# A helical minibinder against a 2-hydroxy-3-oxopropionate reductase

An arginine on a surface loop marks one end of this site, which runs past small, mostly nonpolar residues to a helix bearing valine and isoleucine. The target is part of a probably defective 2-hydroxy-3-oxopropionate reductase from Alphaproteobacteria, and the binder has 66 residues. All structures and outcomes here are computed predictions, plausible but untested by experiment.

Target sequence: MDAPLSGGAPKALKGELTLMLGGEAGDVTTAREVLSQIASNITHMGSSGAGQATKLINQVLCGIGFMAVAEATALAEDAGIDVEKIPGALRGGRADSAILQEYMPRFAARDYRKTGRLDNFIKDLNGAMDLARQKNTPVPFTSLSCDVHRIMTRAGYGAEDEATMIEYYLGPSRKD

Starting binder: HKLTYEELEELMDNVLDQLEEDYMDELNNGGASSEEARERAREILQPGQRYLAEIQEEAEEAEAQQ

This is the structural model for those sequences.
Amino acid sequence: MDAPLSGGAPKALKGELTLMLGGEAGDVTTAREVLSQIASNITHMGSSGAGQATKLINQVLCGIGFMAVAEATALAEDAGIDVEKIPGALRGGRADSAILQEYMPRFAARDYRKTGRLDNFIKDLNGAMDLARQKNTPVPFTSLSCDVHRIMTRAGYGAEDEATMIEYYLGPSRKD
Amino acid sequence: HKLTYEELEELMDNVLDQLEEDYMDELNNGGASSEEARERAREILQPGQRYLAEIQEEAEEAEAQQ
């Protein structure tokens, strides 16, 4: 059985882990007795391996989402748009996301407070590409995101926050 | 099927490893001391480890009384 965890550090520090279980129903029942002592959200995703697959899907969405929001931020800046207004203007719309609301302001401000390492995504995006290979699922954006994270890691940003993804789009001419 | 005590221990060790690996920076306030991250992860998991230890003690007492 598998029990991958999800959720941000604030929830983990409160003992409010989110766990996605894969396994037989009886095993999941027994595991819930122990895991409910440390987790507030436990979902049985299916047979063994289904929890890990769900975590990889989460990381696909996040890895692509961070890049999409960083790219949009760089484009808005180059177009002379006041980036500070964009999260409010898009709130509740189809383009809206938790990543847009949290990270577009951070990208625009070059706010690189460490809340999650940039290179942490490489492991999970590789895992997602391995699963995709096994299932014959095309994942071109996952592949691209993994490569961009590797490029940024080789550029020295691996241990820096994911917010430094904006630097991929700025290039040397805009760094000061 | 029911997980054995040893399988539950392996499950908790796996959650500990995940927590240390995935949250190291955040657990240590922007620094990656693996020792500090591991200690904090153990503190987070302590309620689960205590519950597991209690289950094991009850099983050992029941077996000893047979």

The starting binder is the current lead until a candidate displaces it. Residues belong to the binder unless assigned to the target.

## Aspartate 25 to isoleucine, arginine 40 to tyrosine

Asp25, on the first helix, forms a salt bridge with target Arg117, while Arg40, on the second, grazes target Leu13. Incorporating these swaps is predicted to reduce affinity. Ile25 rests against target Gly116 and Arg117 but cannot pair charges, and Tyr40 finds no steady partner. Asp22 also loses its bridge to target Lys123, so weaker electrostatics may be responsible.

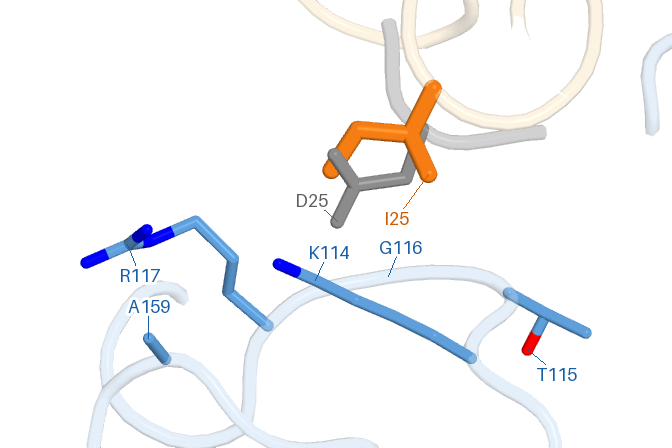
Aspartate 25 to isoleucine, with the old side chain gray, the new one orange, and target residues, including Gly116 and Arg117, blue. Dashes in these pictures mark polar contacts in a single prediction; the text follows the consensus of the predictions, so the two can differ.

## Glutamate 26 to glutamine, isoleucine 44 to phenylalanine

Glu26 hydrogen-bonds to the backbone of target Ala9 and touches target Thr115; Ile44 lies against target Leu13. Predicted affinity is far lower than the lead's. No reliable binding arrangement emerges, perhaps because a neutral amide accepts that bond less well, or because the ring is too bulky.

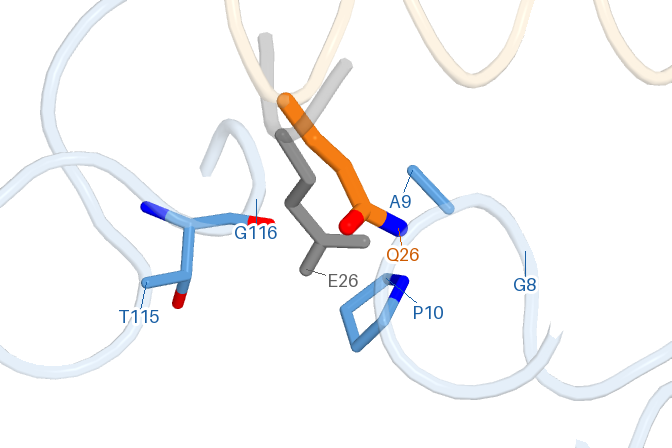
Glutamate 26 to glutamine, near target Gly8, Ala9 and Thr115.

## Leucine 3 to phenylalanine, glutamate 26 to phenylalanine, tyrosine 51 to threonine

Leu3, in the N-terminal loop, touches target Met1, Asp27, Thr30 and Ala31. Glu26 holds target Ala9, and Tyr51 covers target Glu33, Val34 and Gln37. The prediction places this candidate far below the lead. Its docking is uncertain, though a phenyl ring clearly cannot reproduce Glu26's hydrogen bond.

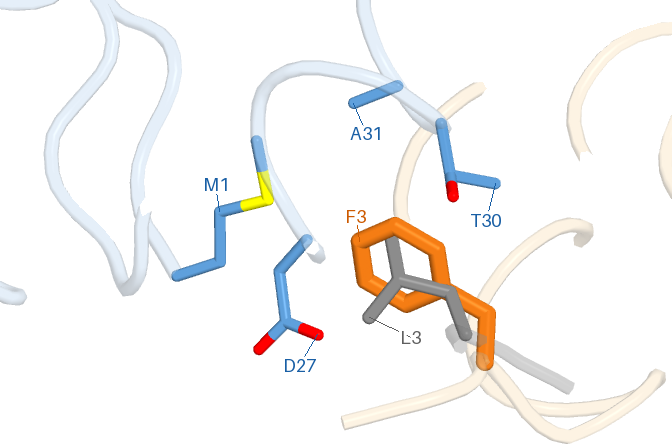
Leucine 3 to phenylalanine, near target Met1, Asp27, Thr30 and Ala31.

## Leucine 3 to phenylalanine, glutamate 21 to asparagine, tyrosine 23 to phenylalanine

Besides Leu3, this changes Glu21, which pairs with target Lys123, and Tyr23, which touches target Leu5, Gly8 and Ala12 and bonds to the target's Gly7 backbone. These swaps are expected to weaken binding. Phe3 loses target Ala31, Asn21 disengages, and Phe23 moves to target Ala9 and Leu13. Asp22's bridges to target Lys55 and Lys123 also go, so lost charge pairing may contribute.

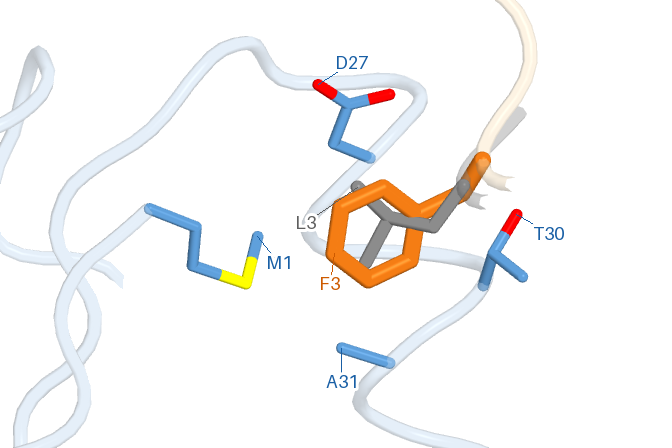
Leucine 3 to phenylalanine, beside target Met1, Asp27, Thr30 and Ala31.

## Glutamate 21 to aspartate, aspartate 25 to glutamine, glycine 48 to tyrosine

The two acids pair with target Lys123 and Arg117, respectively, and Gly48 skims target Val34, Gln37 and Ile38. Modelled affinity falls far below the lead's, and the binder finds no dependable position. Shortening one acid and neutralizing the other could break both bridges, while tyrosine may not fit where glycine sat.

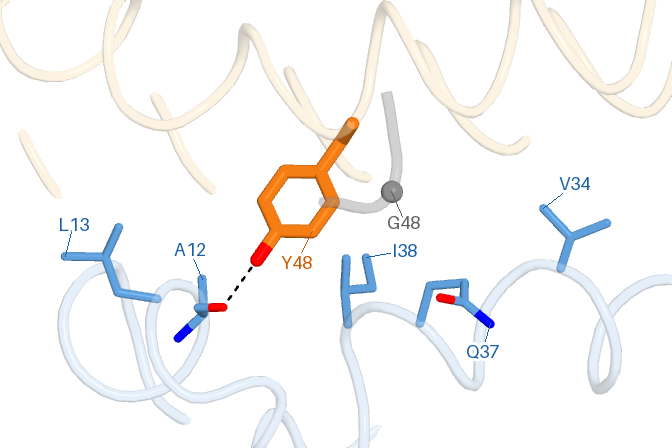
Glycine 48 to tyrosine, near target Val34, Gln37 and Ile38.

## Lysine 2 to glutamine, leucine 3 to phenylalanine

Lys2 only brushes target Asp27 and Thr30, beside the patch Leu3 covers. The calculation ranks this candidate below the lead. Gln2 stays peripheral, Phe3 again misses target Ala31, and His1 loses its backbone bond to target Asp27. The ring may sit less comfortably than leucine, though the lost charge could also matter.

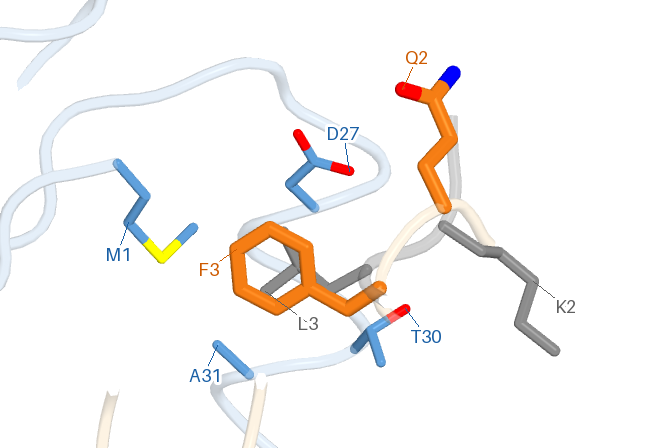
Leucine 3 to phenylalanine and lysine 2 to glutamine, near target Asp27, Thr30 and Ala31.

## Glutamine 18 to tryptophan, leucine 27 to phenylalanine, arginine 40 to valine

Gln18 hydrogen-bonds to the backbone of target Ala3 and Leu5, while Leu27 and Arg40 just reach target Leu13. Incorporating these swaps is predicted to lower affinity. Trp18 spreads over target Asp2 through Leu5 without those bonds, Phe27 grazes target Ala9, and Val40 has no steady contact. The added packing may not repay the lost polar interactions.

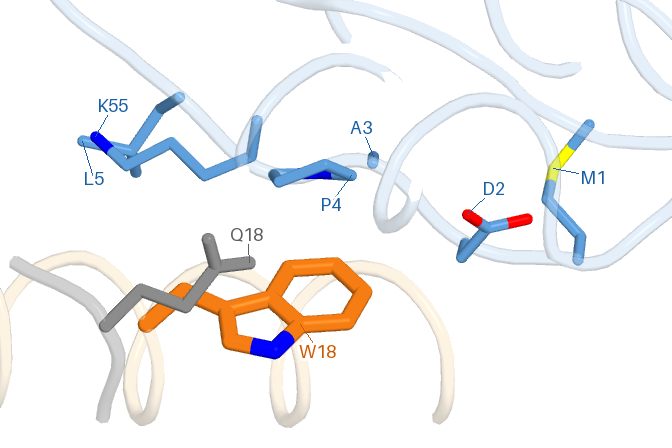
Glutamine 18 to tryptophan, along target Asp2, Ala3, Pro4 and Leu5.

## Leucine 8 to isoleucine, leucine 27 to arginine, leucine 45 to alanine

Leu8 rests on target Thr30 and Val34, Leu45 on target Ile38, and Leu27 lightly on target Leu13. Expected affinity is much lower than the lead's. With no trustworthy complex to inspect, one can only suspect that removing these leucines disturbs the nonpolar face or the binder's own fold.

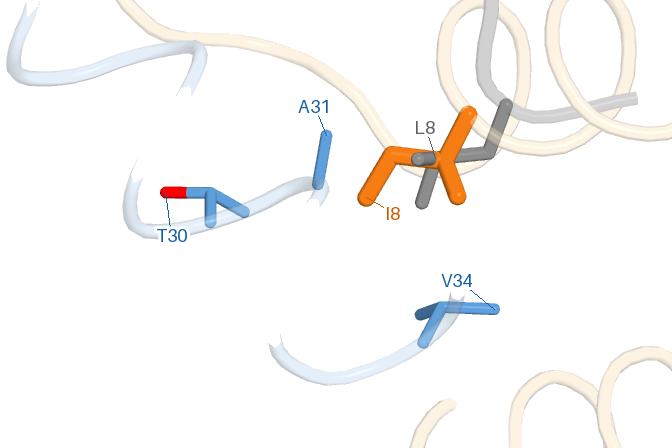
Leucine 8 to isoleucine, near target Thr30, Ala31 and Val34.

## Leucine 11 to phenylalanine, aspartate 25 to arginine

Leu11 nestles among target Met1, Ala31 and Leu35, and Asp25 pairs with target Arg117. The prediction puts this candidate well beneath the lead, by a large margin. The binder shifts, leaving Phe11 on target Met1 and Asp27, and Arg25 near the like-charged target Lys123. Both bulk and repulsion are plausible causes.

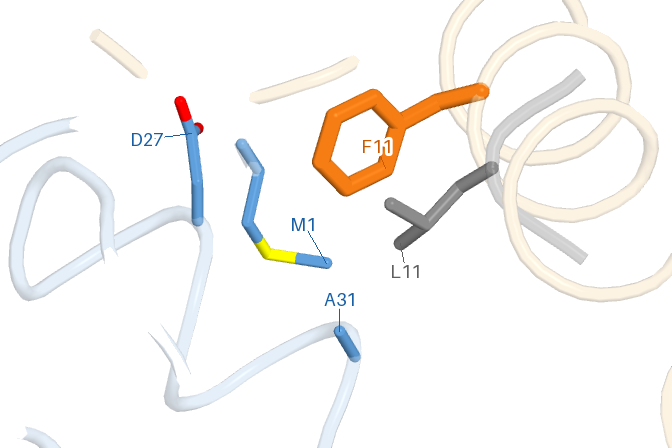
Leucine 11 to phenylalanine near target Met1, Asp27 and Ala31, with the old binder overlaid on the new pose.

## Histidine 1 to serine, isoleucine 44 to valine

His1 makes a backbone bond with target Asp27, and Ile44 touches target Leu13. These swaps are expected to reduce affinity. Yet Ser1 adds hydrogen bonds to target Glu24 and Asp27, and Val44 touches target Ala12 as well as Leu13. These contacts do not explain the decline, although Asp22 loses its salt bridges elsewhere.

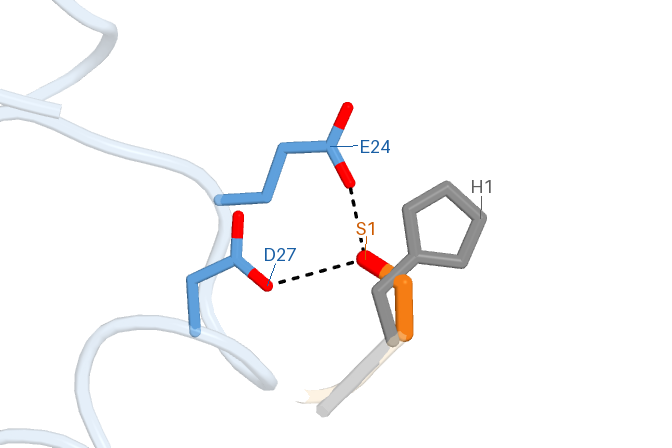
Histidine 1 to serine, beside target Glu24 and Asp27.

## Glutamine 18 to isoleucine, glutamate 26 to histidine

Both original side chains bond to target backbone, Gln18 at Ala3 and Leu5, and Glu26 at Ala9. Predicted affinity drops far below the lead's, with no credible docking. Every candidate replacing Glu26 has ended this way, which suggests the glutamate matters, although it never changes alone.

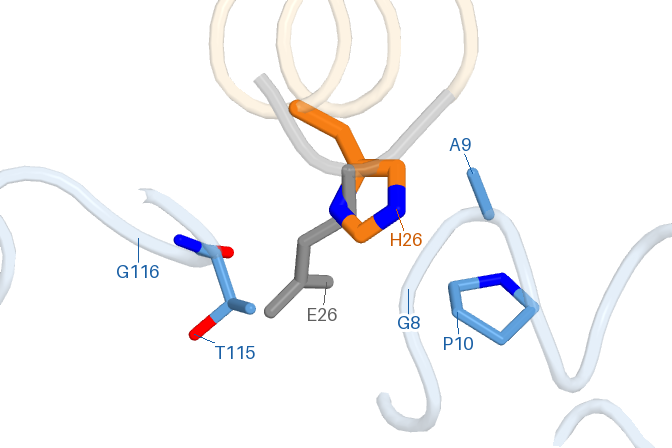
Glutamate 26 to histidine, near target Gly8, Ala9 and Thr115.

## Tyrosine 23 to leucine, tyrosine 51 to lysine

Tyr23 lies on target Leu5, Gly8 and Ala12 and bonds to the target's Gly7 backbone; Tyr51 spans target Glu33, Val34 and Gln37. The calculation ranks this candidate above the lead, and both swaps carry forward. Leu23 touches target Ala9, Lys51 keeps the tyrosine's partners, and Asp25 gains a hydrogen bond to target Asn120. Leucine may fit the loop more easily, and lysine may suit the nearby target Glu33, though no salt bridge appears.

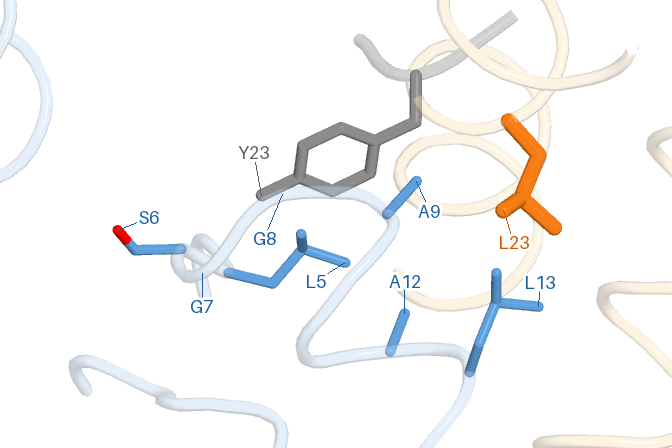
Tyrosine 23 to leucine, beside target Leu5, Gly7, Gly8, Ala9 and Ala12.

## Leucine 11 to phenylalanine, glycine 48 to serine

In the current lead, Leu11 touches target Met1 and Leu35, and Gly48 skims target Val34, Gln37 and Ile38. Incorporating these swaps is predicted to cut affinity sharply. Phe11 adds target Ala3 and Ala31, and Ser48 bonds to the backbone of target Val34. Contacts slip at Leu3 and Gln18, however, so the added volume may hinder seating.

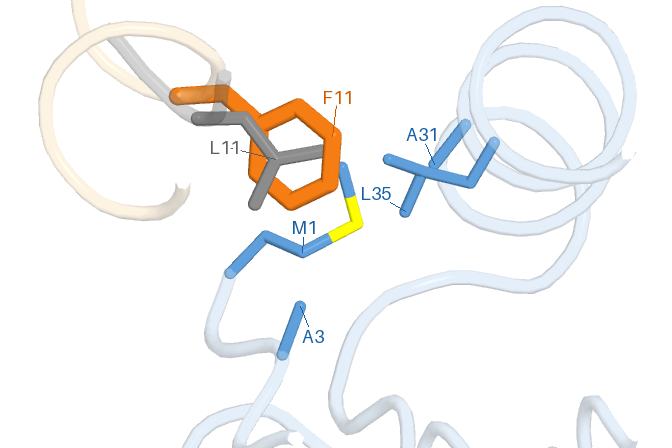
Leucine 11 to phenylalanine, among target Met1, Ala3, Ala31 and Leu35.

## Proline 47 to glutamine, isoleucine 55 to arginine

On the second helix, Pro47 rests on target Gln37 and Ile55 grazes target Glu33 and Val34. Modelled affinity is far lower than the lead's. Arg55 forms a salt bridge with target Glu33, but Gln47 disengages, and Leu8 and Leu11 lose target Thr30 and Leu35, respectively. An exposed bridge may be poor compensation for that packing.

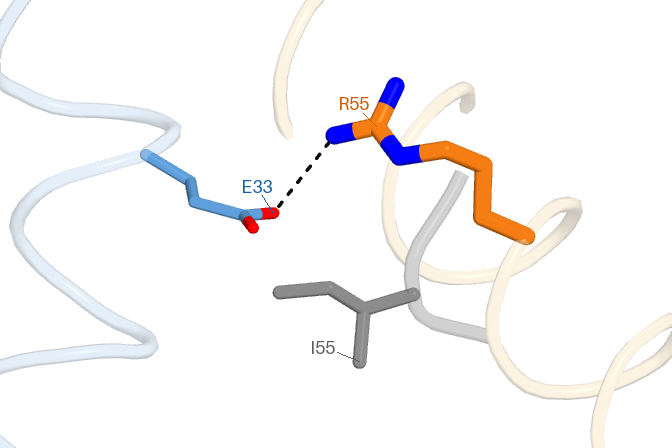
Isoleucine 55 to arginine near target Glu33, with the old binder overlaid on the new pose.

## Lysine 2 to methionine, valine 15 to leucine

Lys2 now has a hydrogen bond, involving backbone, with target Asp27, and Val15 lightly meets target Ala3, Leu5, Leu35 and Ile38. The prediction places this candidate below the lead. Met2 lets go, and Leu15 reaches target Met1 and Asp2 as the binder shifts. The longer side chain may force a less favorable fit, but the contacts do not settle it.

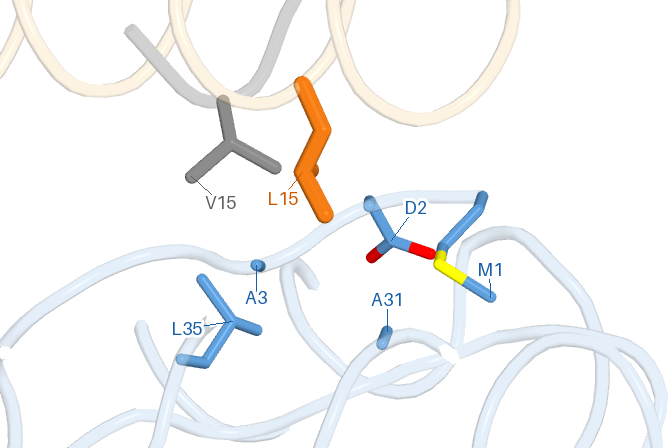
Valine 15 to leucine near target Met1, Asp2 and Leu35, with the old binder overlaid on the new pose.

## Asparagine 29 to serine, glycine 30 to alanine, isoleucine 55 to leucine

Asn29 bonds to the backbone of target Lys114, which Gly30 brushes, and Ile55 grazes target Glu33 and Val34. These swaps are expected to boost affinity, and all carry into the new lead. Ser29 bonds to target Asn120 and the Arg117 backbone, Ala30 meets target Thr115, and Leu55 rests on target Glu33. The binder shifts, giving up His1's bonds to target Asp27. Small side chains probably let the first helix settle against the arginine loop, though no swap is isolated.

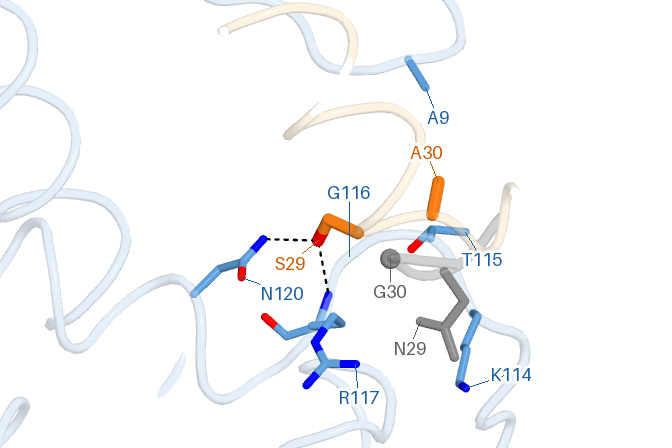
Asparagine 29 to serine and glycine 30 to alanine near target Thr115, Arg117 and Asn120, with the old binder overlaid on the new pose.

## Leucine 3 to methionine, leucine 11 to phenylalanine, leucine 16 to histidine

Leu3 now touches target Thr30, Leu11 lies on target Met1, Asp27 and Thr30, and Leu16 grazes target Leu35. Predicted affinity is much lower than the lead's. Met3 keeps its partner, Phe11 sits on target Met1 and Ala31, and His16 makes no lasting contact. Met12 and Val15 both lose target Leu35, perhaps pushed away by the ring.

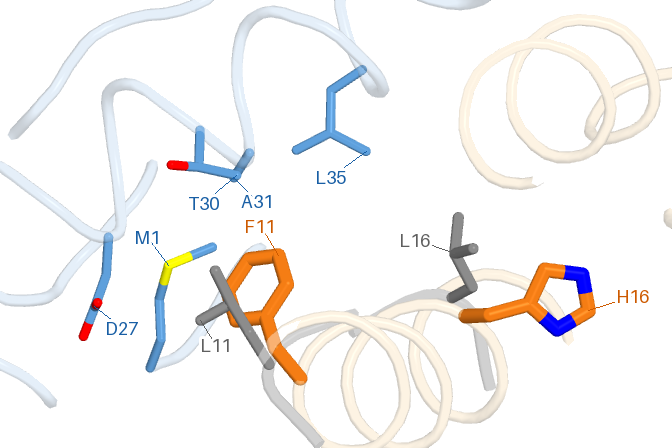
Leucine 11 to phenylalanine and leucine 16 to histidine, near target Met1, Ala31 and Leu35.

## Leucine 3 to methionine, leucine 11 to phenylalanine, glycine 48 to serine

Leu3 and Leu11 share target Thr30, and Gly48 lies just off target Val34. The calculation ranks this candidate far below the lead. Met3 and Phe11 keep the old contacts, Phe11 adds target Ala31, and Ser48 bonds to the target's Val34 backbone. Pro47 loses target Gln37, which hardly explains so large a drop; crowding is possible.

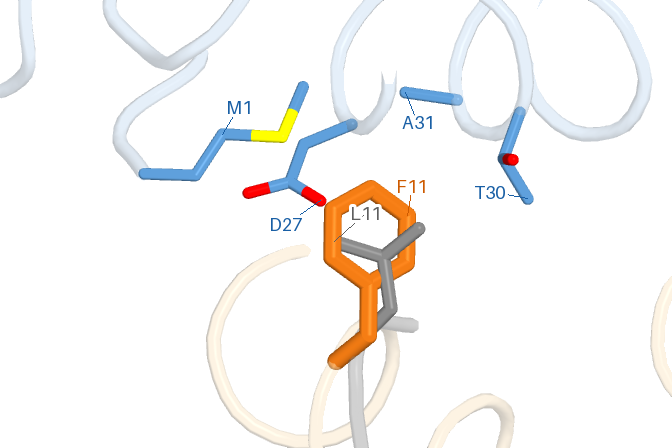
Leucine 11 to phenylalanine, among target Met1, Asp27, Thr30 and Ala31.

## What the target wants

The best design combines Leu23, Ser29, Ala30, Lys51 and Leu55. It is predicted to bind far better than the start, with a confidently modelled interface.

Final binder: HKLTYEELEELMDNVLDQLEEDLMDELNSAGASSEEARERAREILQPGQRKLAELQEEAEEAEAQQ

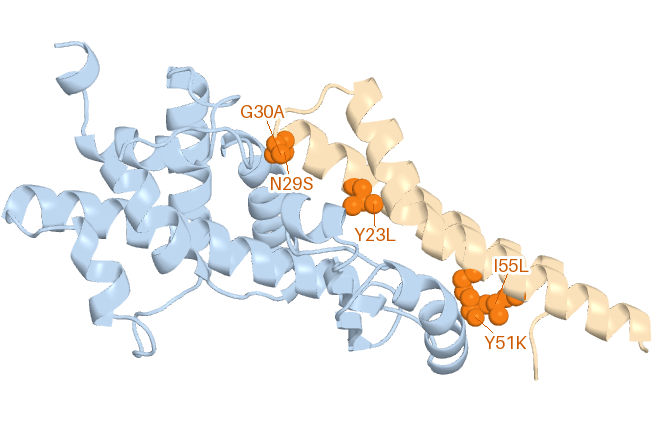
The final complex, with the target pale blue, the binder pale orange, and side chains that differ from the start as orange spheres.

The predictions favor moderately sized nonpolar side chains along the first helix. Leu11, Met12 and Val15 cover the target's Met1 and its helix from Asp27 to Leu35, while Leu19 and Leu23 meet target Leu5. Glu26 lies against target Gly8 and Ala9, and small residues at 29 and 30 fit the target's Thr115 to Arg117 loop, with serine supplying hydrogen bonds. On the second helix, Ile44 covers target Ala12 and Leu13, and Pro47, Lys51, Leu52 and Leu55 follow the target from Glu33 to Ile38.

The predictions disfavor candidates with phenylalanine at 3 or 11, anything larger than glycine at 48, or replacements for Gln18, Glu21, Asp25 or Glu26. These swaps always come with others, so individual blame remains an inference. Overall, the modelled target prefers a close fit with acids near its basic residues, and extra bulk or an added polar contact does not reliably help.